Interviewer: The target is the epoxyqueuosine reductase QueH from Candidatus Glassbacteria, an enzyme in the pathway to the modified tRNA base queuosine. Its sequence, possibly one domain of the protein: MKHLLLHSCCAPCSPYVIRKLAEEYRVTVFFYNPNIHGPAEYELRLTEIRRLCAALGVELIEGGYDPDRYFARVGPLAFSGEGGERCSECFRLRLEEACQVARQIGASVVATTLSVSPHKKTRQINSQGRSAAGKYEGLAFLEADFKKKEGYRISCELSREYGFYRQNYCGCIFSKAESERRDNTDPAPPRG
The starting binder, a 64-residue minibinder: QREIEAYAKEYYEMFKVWIRAYNNPSSSKLSPKEHTALRELLMEIAAEFLRLGGKPEDVRVTVN

The predicted pose of the binder on its target:
């Protein structure tokens, strides 16, 4: 089987995607989410993906916590709003690192759980992933929309089964601020 | 909305100046500790604007 590196934005988005990809690929999960603001929130989300990967017997690579790199790239775009340029640059940063790590470990395919959320634009994510993988000879980005064919619903059901922390924002301070302002009767799906 | 406008008038130009300093630490002569403190300050400034419901159009670029 080809070796695939799966960038995981969060534990709730991951079990369905891991299960689907493991049918065809040797999967290594890569947790790199420098957008997560604060050590407590980072540790909470990291602990969850560690628990999931241990339960599934899947290799996990931890990309490290680097808020300086995140803010250098994203800070100038902070005011663009959820789903705008800020989020596009955030996706780019994470997918670029995933492709670099995939090359380092000899994986030939990269995918991401970012597209599981209905709040994230699959076209935008796939464009960033394709561009990032294109920098490396022999590396392909798996363009998929895992929220289709009930992927989002299944992910929510599995998240409840595992008892994951219910994430109502991607983890960044800007998304958190926007979440706290929201007039809300409809809890947000997991965001990474 | 008045809170957003007051915030934008007082802080947006400062934010622009300090984000440049953050991204040029050697030119700005920031120590590692000062660099971290500046990041946290700028994050809090931007977060408060967004918490108030601020949008990109509320922080118009001023002609210099």
């Amino acid at each position: 089987m080809k070796h695939l590196l799966l960038h995981s934005c969060c534990a709730p988005c991951s079990p369905y995607v891991i299960r689907k990809l493991a049918e065809e690929y040797r999967v290594t999960v890569f947790f790199y989410n420098p957008n997560i603001h604060g050590p407590a929130e980072y540790e909470l989300r990291l602990t969850e993906i560690r628990r999931l990967c241990a339960a599934l017997g899947v290799e996990l690579i931890e990309g490290g916590y680097d808020p300086d790199r995140y803010f250098a790239r994203v800070g100038p775009l902070a005011f663009s709003g959820e789903g705008g340029e800020r989020c596009s640059e955030c996706f780019r940063l994470r997918l670029e690192e995933a492709c670099q790590v995939a090359r380092q470990i000899g994986a030939s395919v990269v995918a991401t759980t970012l597209s599981v959320s209905p709040h994230k634009k699959t076209r935008q994510i796939n464009s960033q992933g394709r561009s990032a993988a294109g920098k490396y000879e022999g590396l392909a980005f798996l363009e998929a929309d895992f929220k289709k064919k009930e992927g989002y619903r299944i992910s929510c059901e599995l998240s409840r089964e595992y008892g994951f922390y219910r994430q109502n924002y991607c983890g960044c301070i800007f998304s958190k601020a926007e979440s706290e302002r929201r007039d809300n009767t409809d809890p947000a799906p997991p965001r990474g | 909305q008045r809170e957003i406008e007051a915030y934008a008038k007082e802080y947006y130009e400062m934010f622009k100046v300090w984000i440049r300093a953050y991204n040029n630490p050697s030119s700005s002569k920031l120590s590692p500790k000062e660099h971290t403190a500046l990041r946290e300050l700028l994050m809090e400034i931007a977060a408060e604007f967004l918490r108030l419901g601020g949008k990109p159009e509320d922080v118009r670029v001023t002609v210099n």
How does it sit?

Designer: Two binder helices and the loop after them lie against target helices and a target loop around Phe79. From helix 1, Tyr12 and Phe15 pack on Phe79, Ile19 on Phe71, Gly75 and Pro76, and Tyr22 hydrogen-bonds to Asp68. From helix 2, Met43 reaches His37, Tyr70, Phe71 and Ile173, while Leu50 packs on Phe174 and Glu178. Arg39 pairs with Asp68 and Arg51 with Glu180, both as salt bridges. Structures and outcomes alike are computed, not measured, so take every binding effect here as a prediction.

Interviewer: Step one is p.Gly53Pro, in the binder's loop just after helix 2. Does it make the binder bind the target better?

Designer: No, it is predicted to bind much worse, so the starting design remains the best design so far. Gly53 only grazes the target's Arg181, so little direct contact is at stake. With proline, the model finds no placement it trusts, and no new contacts can be read. A plausible reason is that glycine, small and flexible, suits this turn better than a bulkier residue.

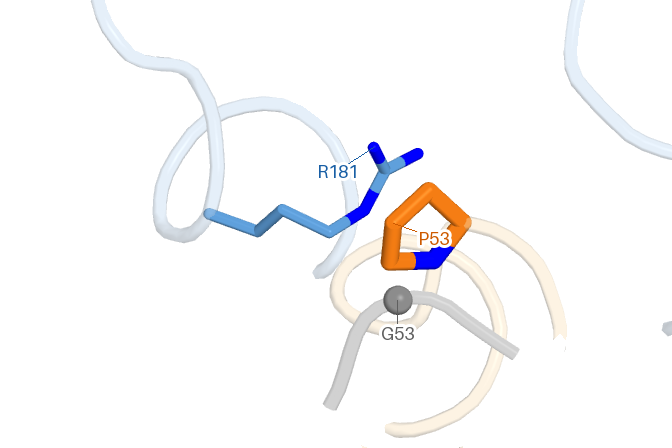
Close-up of p.Gly53Pro laid onto the earlier design's pose, with the old side chain gray, the new one orange and the target's Arg181 blue. Only one of the repeated predictions is pictured each time, with dashes for its possible hydrogen bonds; the discussion ignores those that don't recur across predictions.

Interviewer: Step two returns to that position with p.Gly53Glu. Gain, loss or neutral with respect to binding?

Designer: Loss, by prediction, though not as severe a one as with proline. The starting design is still the best design so far. Glutamate brings a negative charge near the target's positive Arg181, which might look attractive, yet the model again settles on no reliable placement. The same inference covers both substitutions: each gives up glycine's small size and flexibility.

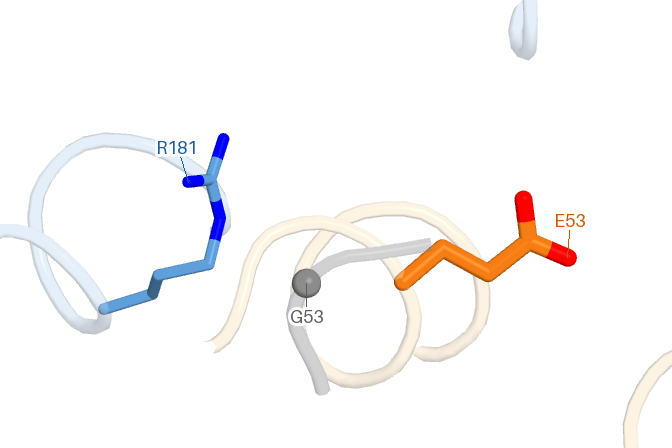
Close-up of p.Gly53Glu laid onto the earlier design's pose, with the target's Arg181.

Interviewer: Step three pairs p.Leu50Ile, near the end of helix 2, with p.Pro56Tyr, in the following loop. Gain, loss or no change?

Designer: A large predicted loss, and the pair is not carried forward. In the starting design, Leu50 packs on the target's Phe174 and Glu178, and its backbone hydrogen-bonds to Arg181. Pro56 packs on Phe79 and Ser80. The altered binder has no dependable modelled pose, so the fate of those contacts is unknown. Isoleucine is as greasy as leucine, so polarity doesn't explain the result, and the pair can't show which substitution does the harm.

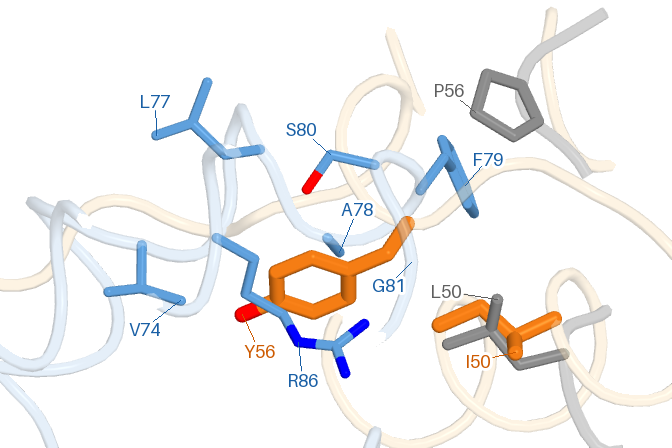
Close-up of p.Leu50Ile and p.Pro56Tyr laid onto the earlier design's pose, with target residues including Phe79, Ser80 and Arg86.

Interviewer: Step four is p.His35Val, near the start of helix 2. Does that make the binder bind better?

Designer: Yes, predicted binding goes up by a large margin, and this becomes the best design so far. His35 merely brushes the target's Asp68, and Val35 holds no steady contact at all. The visible changes are on helix 1. Tyr11 now packs on Phe71 and Gly75 and hydrogen-bonds to the backbone of Gly75. In exchange, Phe15 leaves Phe79, and Ile19 leaves Phe71 and Gly75. The contacts don't show how a change at position 35 brings this about.

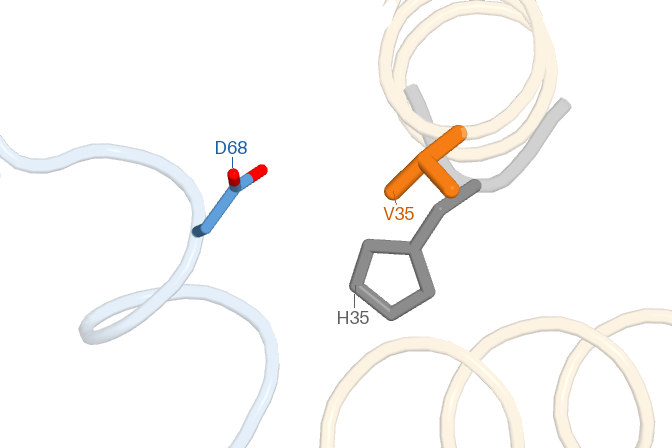
Close-up of p.His35Val, with the target's Asp68.

Interviewer: Step five builds on that with p.Phe15Leu in helix 1 and p.Leu50Arg in helix 2. How would you label the pair: gain, loss or neutral?

Designer: Loss, and a large one by prediction, so the valine-35 design stays the best design so far. There, Phe15 packs on the target's Phe71, Gly75 and Pro76, while Leu50 packs on Phe79, Phe174 and Glu178. The pair leaves the model without a trustworthy pose. One substitution trims an aromatic side chain and the other puts a positive charge among largely greasy contacts. Either could hurt, and this step alone can't separate them.

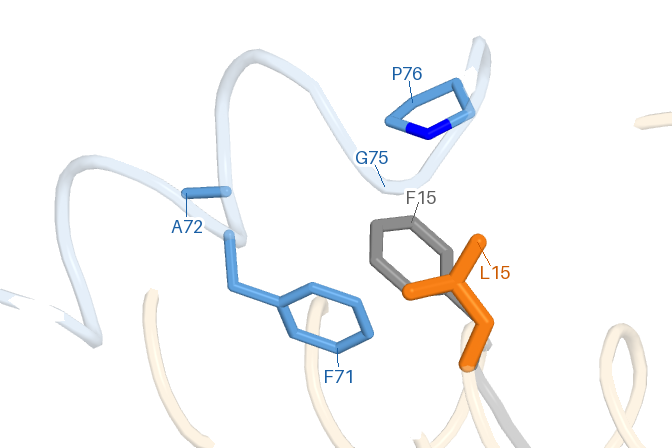
Close-up of p.Phe15Leu laid onto the earlier design's pose, with the target's Phe71, Ala72, Gly75 and Pro76.

Interviewer: Step six is p.Ile19Leu, in helix 1. Gain, loss or no change?

Designer: No change to speak of in predicted binding, and the best design so far keeps its isoleucine. Ile19 packs on the target's Ala72, and Leu19 does the same. The likely reason is simple: the two side chains are similar in size and equally greasy, so either can cover a small alanine.

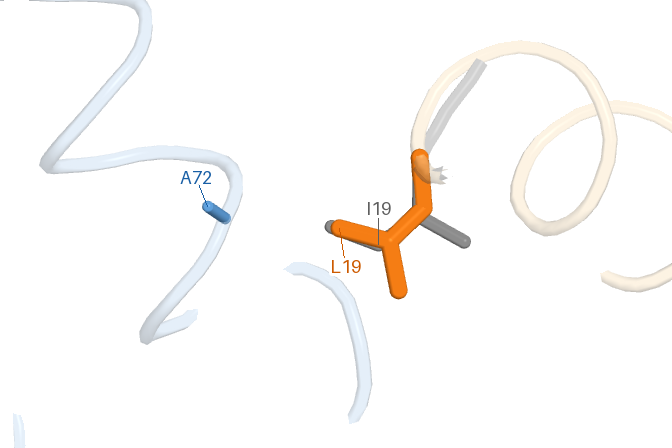
Close-up of p.Ile19Leu, with the target's Ala72.

Interviewer: Step seven combines p.Ala8Lys, early in helix 1, with p.Phe49Leu, in helix 2. Does the binder bind better with both?

Designer: Yes, it is predicted to bind better, a plain gain but a smaller one than valine 35 brings. The pair is carried forward as the best design so far. Ala8 barely reaches the target's Phe79, whereas Lys8 packs on it, perhaps because its side chain is much longer. Leu49 still packs on Phe79, as Phe49 does before it. Pro56 gives up its contact with Ser80. The two substitutions come together, so neither can claim the gain.

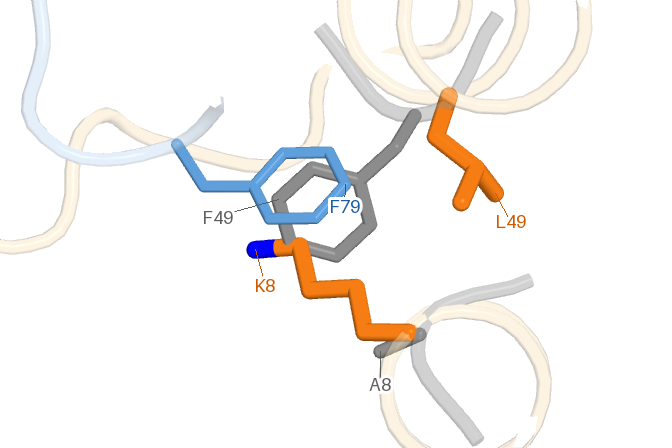
Close-up of p.Phe49Leu and p.Ala8Lys, with the target's Phe79.

Interviewer: Step eight is p.Tyr11Glu, in helix 1. Gain, loss or neutral?

Designer: Loss, with a large predicted drop, so tyrosine stays in the best design so far. Tyr11 packs on the target's Phe71, Gly75 and Phe79 and hydrogen-bonds to the backbone of Gly75. Glu11 keeps no steady contact, and the whole pose shifts. Phe15 returns to Phe79 and Ile19 to Phe71 and Pro76, but Lys8 loses Phe79. A likely reason is that a charged, non-aromatic side chain can't replace tyrosine's packing against these greasy neighbors.

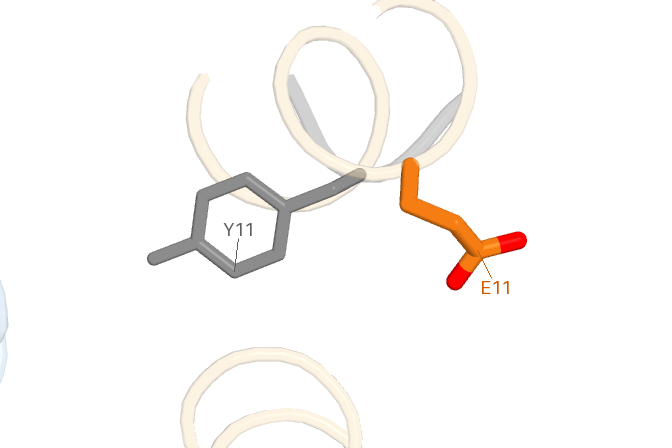
Close-up of p.Tyr11Glu, with the old binder laid onto the new pose and no target residue close enough to be drawn.

Interviewer: Step nine is p.Tyr7Thr, also in helix 1. Gain, loss or no change?

Designer: No change is expected in binding, and the best design so far stands. Tyr7 has no steady contact with the target, and neither does Thr7. Though only four residues from Tyr11, this position seems to lie outside the working surface, so losing an aromatic ring here costs little in the model.

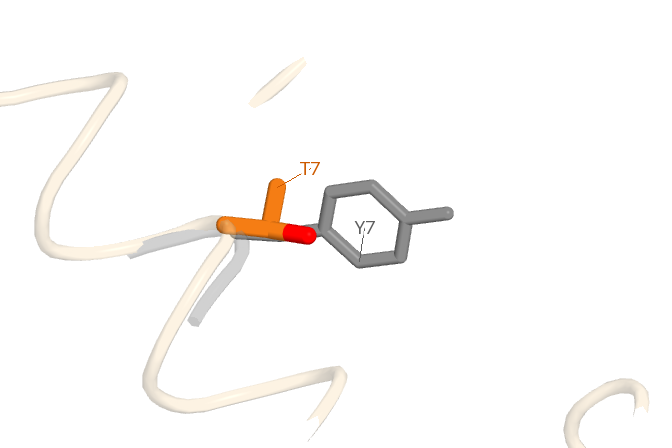
Close-up of p.Tyr7Thr, with no target residue close enough to be drawn.

Interviewer: Step ten joins p.Leu42Ala, in helix 2, with p.Val61Met, in the loop region near the binder's end. Does this pair improve binding?

Designer: No, predicted binding stays about the same, and the pair is not adopted. Leu42 packs on the target's Phe71, and the smaller Ala42 still does. Position 61 has no steady contact before or after. Phe15 also picks up Ala72, which may help offset the trimmed side chain. Since the two are tested together, small opposing effects could be hidden.

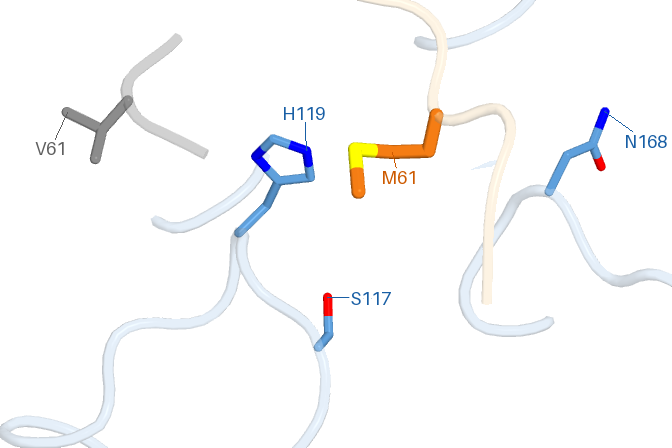
Close-up of p.Val61Met, with the old binder laid onto the new pose and the target's Ser117, His119 and Asn168.

Interviewer: Step eleven is p.Ala37Arg, in helix 2. Gain, loss or neutral?

Designer: Neutral, as far as the prediction goes, so the best design so far is unchanged. Neither Ala37 nor Arg37 holds a steady contact with the target. Even a long, positively charged side chain finds no partner there, which suggests the position faces away from the interface.

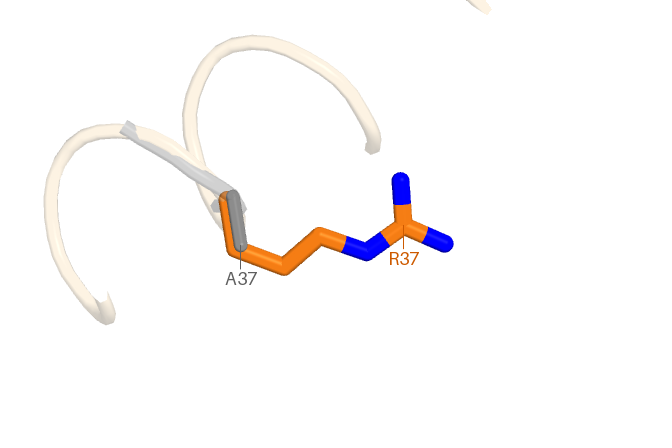
Close-up of p.Ala37Arg, with no target residue close enough to be drawn.

Interviewer: Step twelve is p.Lys29Ser, in the loop between the helices. Gain, loss or no change?

Designer: No change in modelled binding, and lysine stays in the best design so far. Lys29 has no steady target contact to lose, and Ser29 makes none. Removing its positive charge therefore appears to matter little.

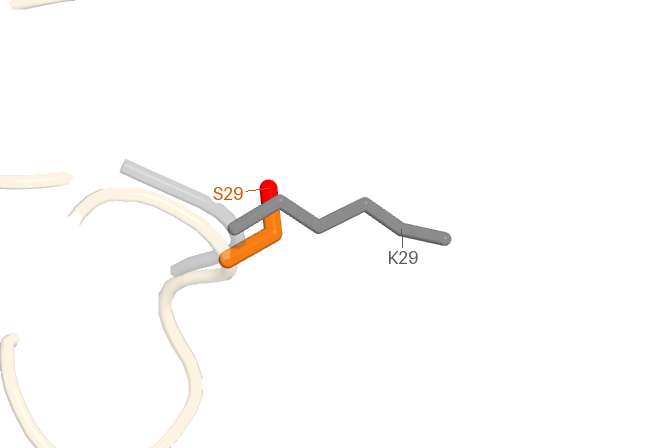
Close-up of p.Lys29Ser, with no target residue close enough to be drawn.

Interviewer: Step thirteen is p.Ser26Glu, in the same loop. Does it make the binder bind better?

Designer: No, binding is predicted to stay about the same, and the best design so far keeps Ser26. Here a negative charge is added rather than a positive one removed, but again the side chain has no steady target contact in either version. With no partner in reach, the charge has little to act on.

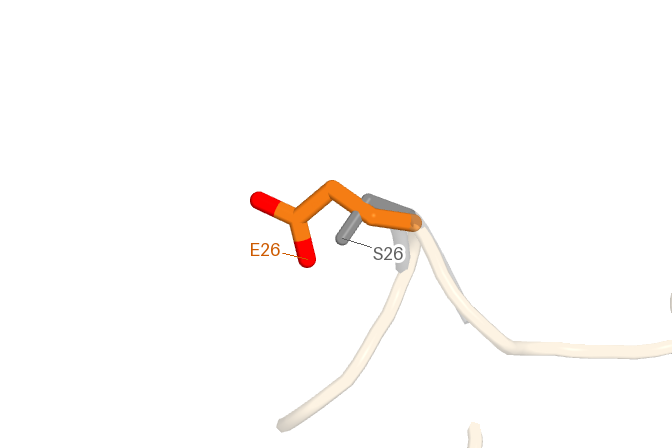
Close-up of p.Ser26Glu, with no target residue close enough to be drawn.

Interviewer: Step fourteen is p.Asp58Ser, in the loop after helix 2. Gain, loss or neutral?

Designer: Neutral again in predicted binding, with the best design so far unchanged. Asp58 and Ser58 both lack a steady contact with the target. That fits a position where the negative charge is neither helping nor hurting noticeably.

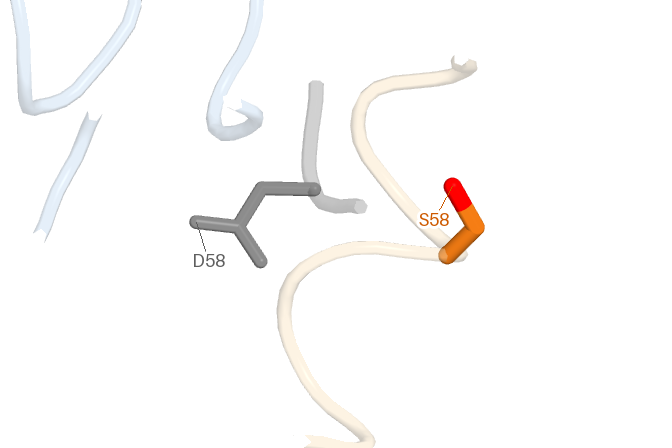
Close-up of p.Asp58Ser, with the old binder laid onto the new pose and no target residue close enough to be drawn.

Interviewer: Step fifteen takes p.Leu50Arg by itself, in helix 2. Gain, loss or no change?

Designer: Loss, and a large one by prediction, so Leu50 stays. It packs on the target's Phe79, Phe174 and Glu178, and with arginine the model has no pose it can stand behind. The nearby Glu178 could in principle attract the new positive charge, but that evidently doesn't make up for losing a greasy side chain beside two phenylalanines. This also shows that p.Leu50Arg is enough to spoil the pair in step five, while p.Phe15Leu remains unjudged.

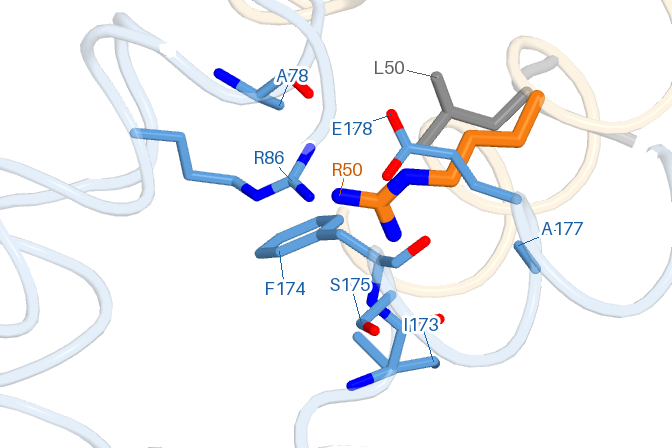
Close-up of p.Leu50Arg laid onto the earlier design's pose, with target residues including Phe174, Ala177 and Glu178.

Interviewer: Which design stands at the end?

Designer: The one from step seven, carrying p.Ala8Lys, p.His35Val and p.Phe49Leu. It is predicted to bind far better than the start, with a confidently modelled interface.
Final sequence: QREIEAYKKEYYEMFKVWIRAYNNPSSSKLSPKEVTALRELLMEIAAELLRLGGKPEDVRVTVN

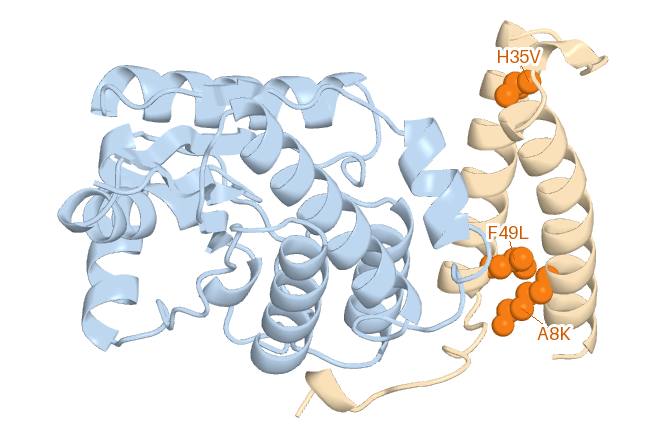
The whole final complex, target pale blue and binder pale orange, with the side chains that differ from the start as orange spheres.

Interviewer: So what does this target want from a binder?

Designer: The predictions favor greasy and aromatic side chains over the target's Phe71, Phe79 and Phe174. Tyr11 matters most clearly on helix 1: it offers an aromatic ring and a hydrogen bond to Gly75, and glutamate fails there. Position 50 favors leucine; arginine fails on its own, while isoleucine is tested only alongside p.Pro56Tyr and stays uncertain.

Some contact positions are more forgiving. Position 19 accepts isoleucine or leucine against Ala72, and position 42 seems to tolerate alanine, though that comes from a pair. Lysine at 8 and leucine at 49 are favored together, with their shares unknown. Valine at 35 is strongly favored for reasons the contacts leave open.

Arg39 and Arg51 sit well opposite Asp68 and Glu180, so keeping those positive charges is sensible, though neither is tested. Keep glycine at 53, where both proline and glutamate are predicted to hurt. Avoid putting charge at 11 or 50. Positions 7, 26, 29, 37 and 58 make no steady contact, and the changes tried there barely move the prediction, so they are poor places to look for affinity.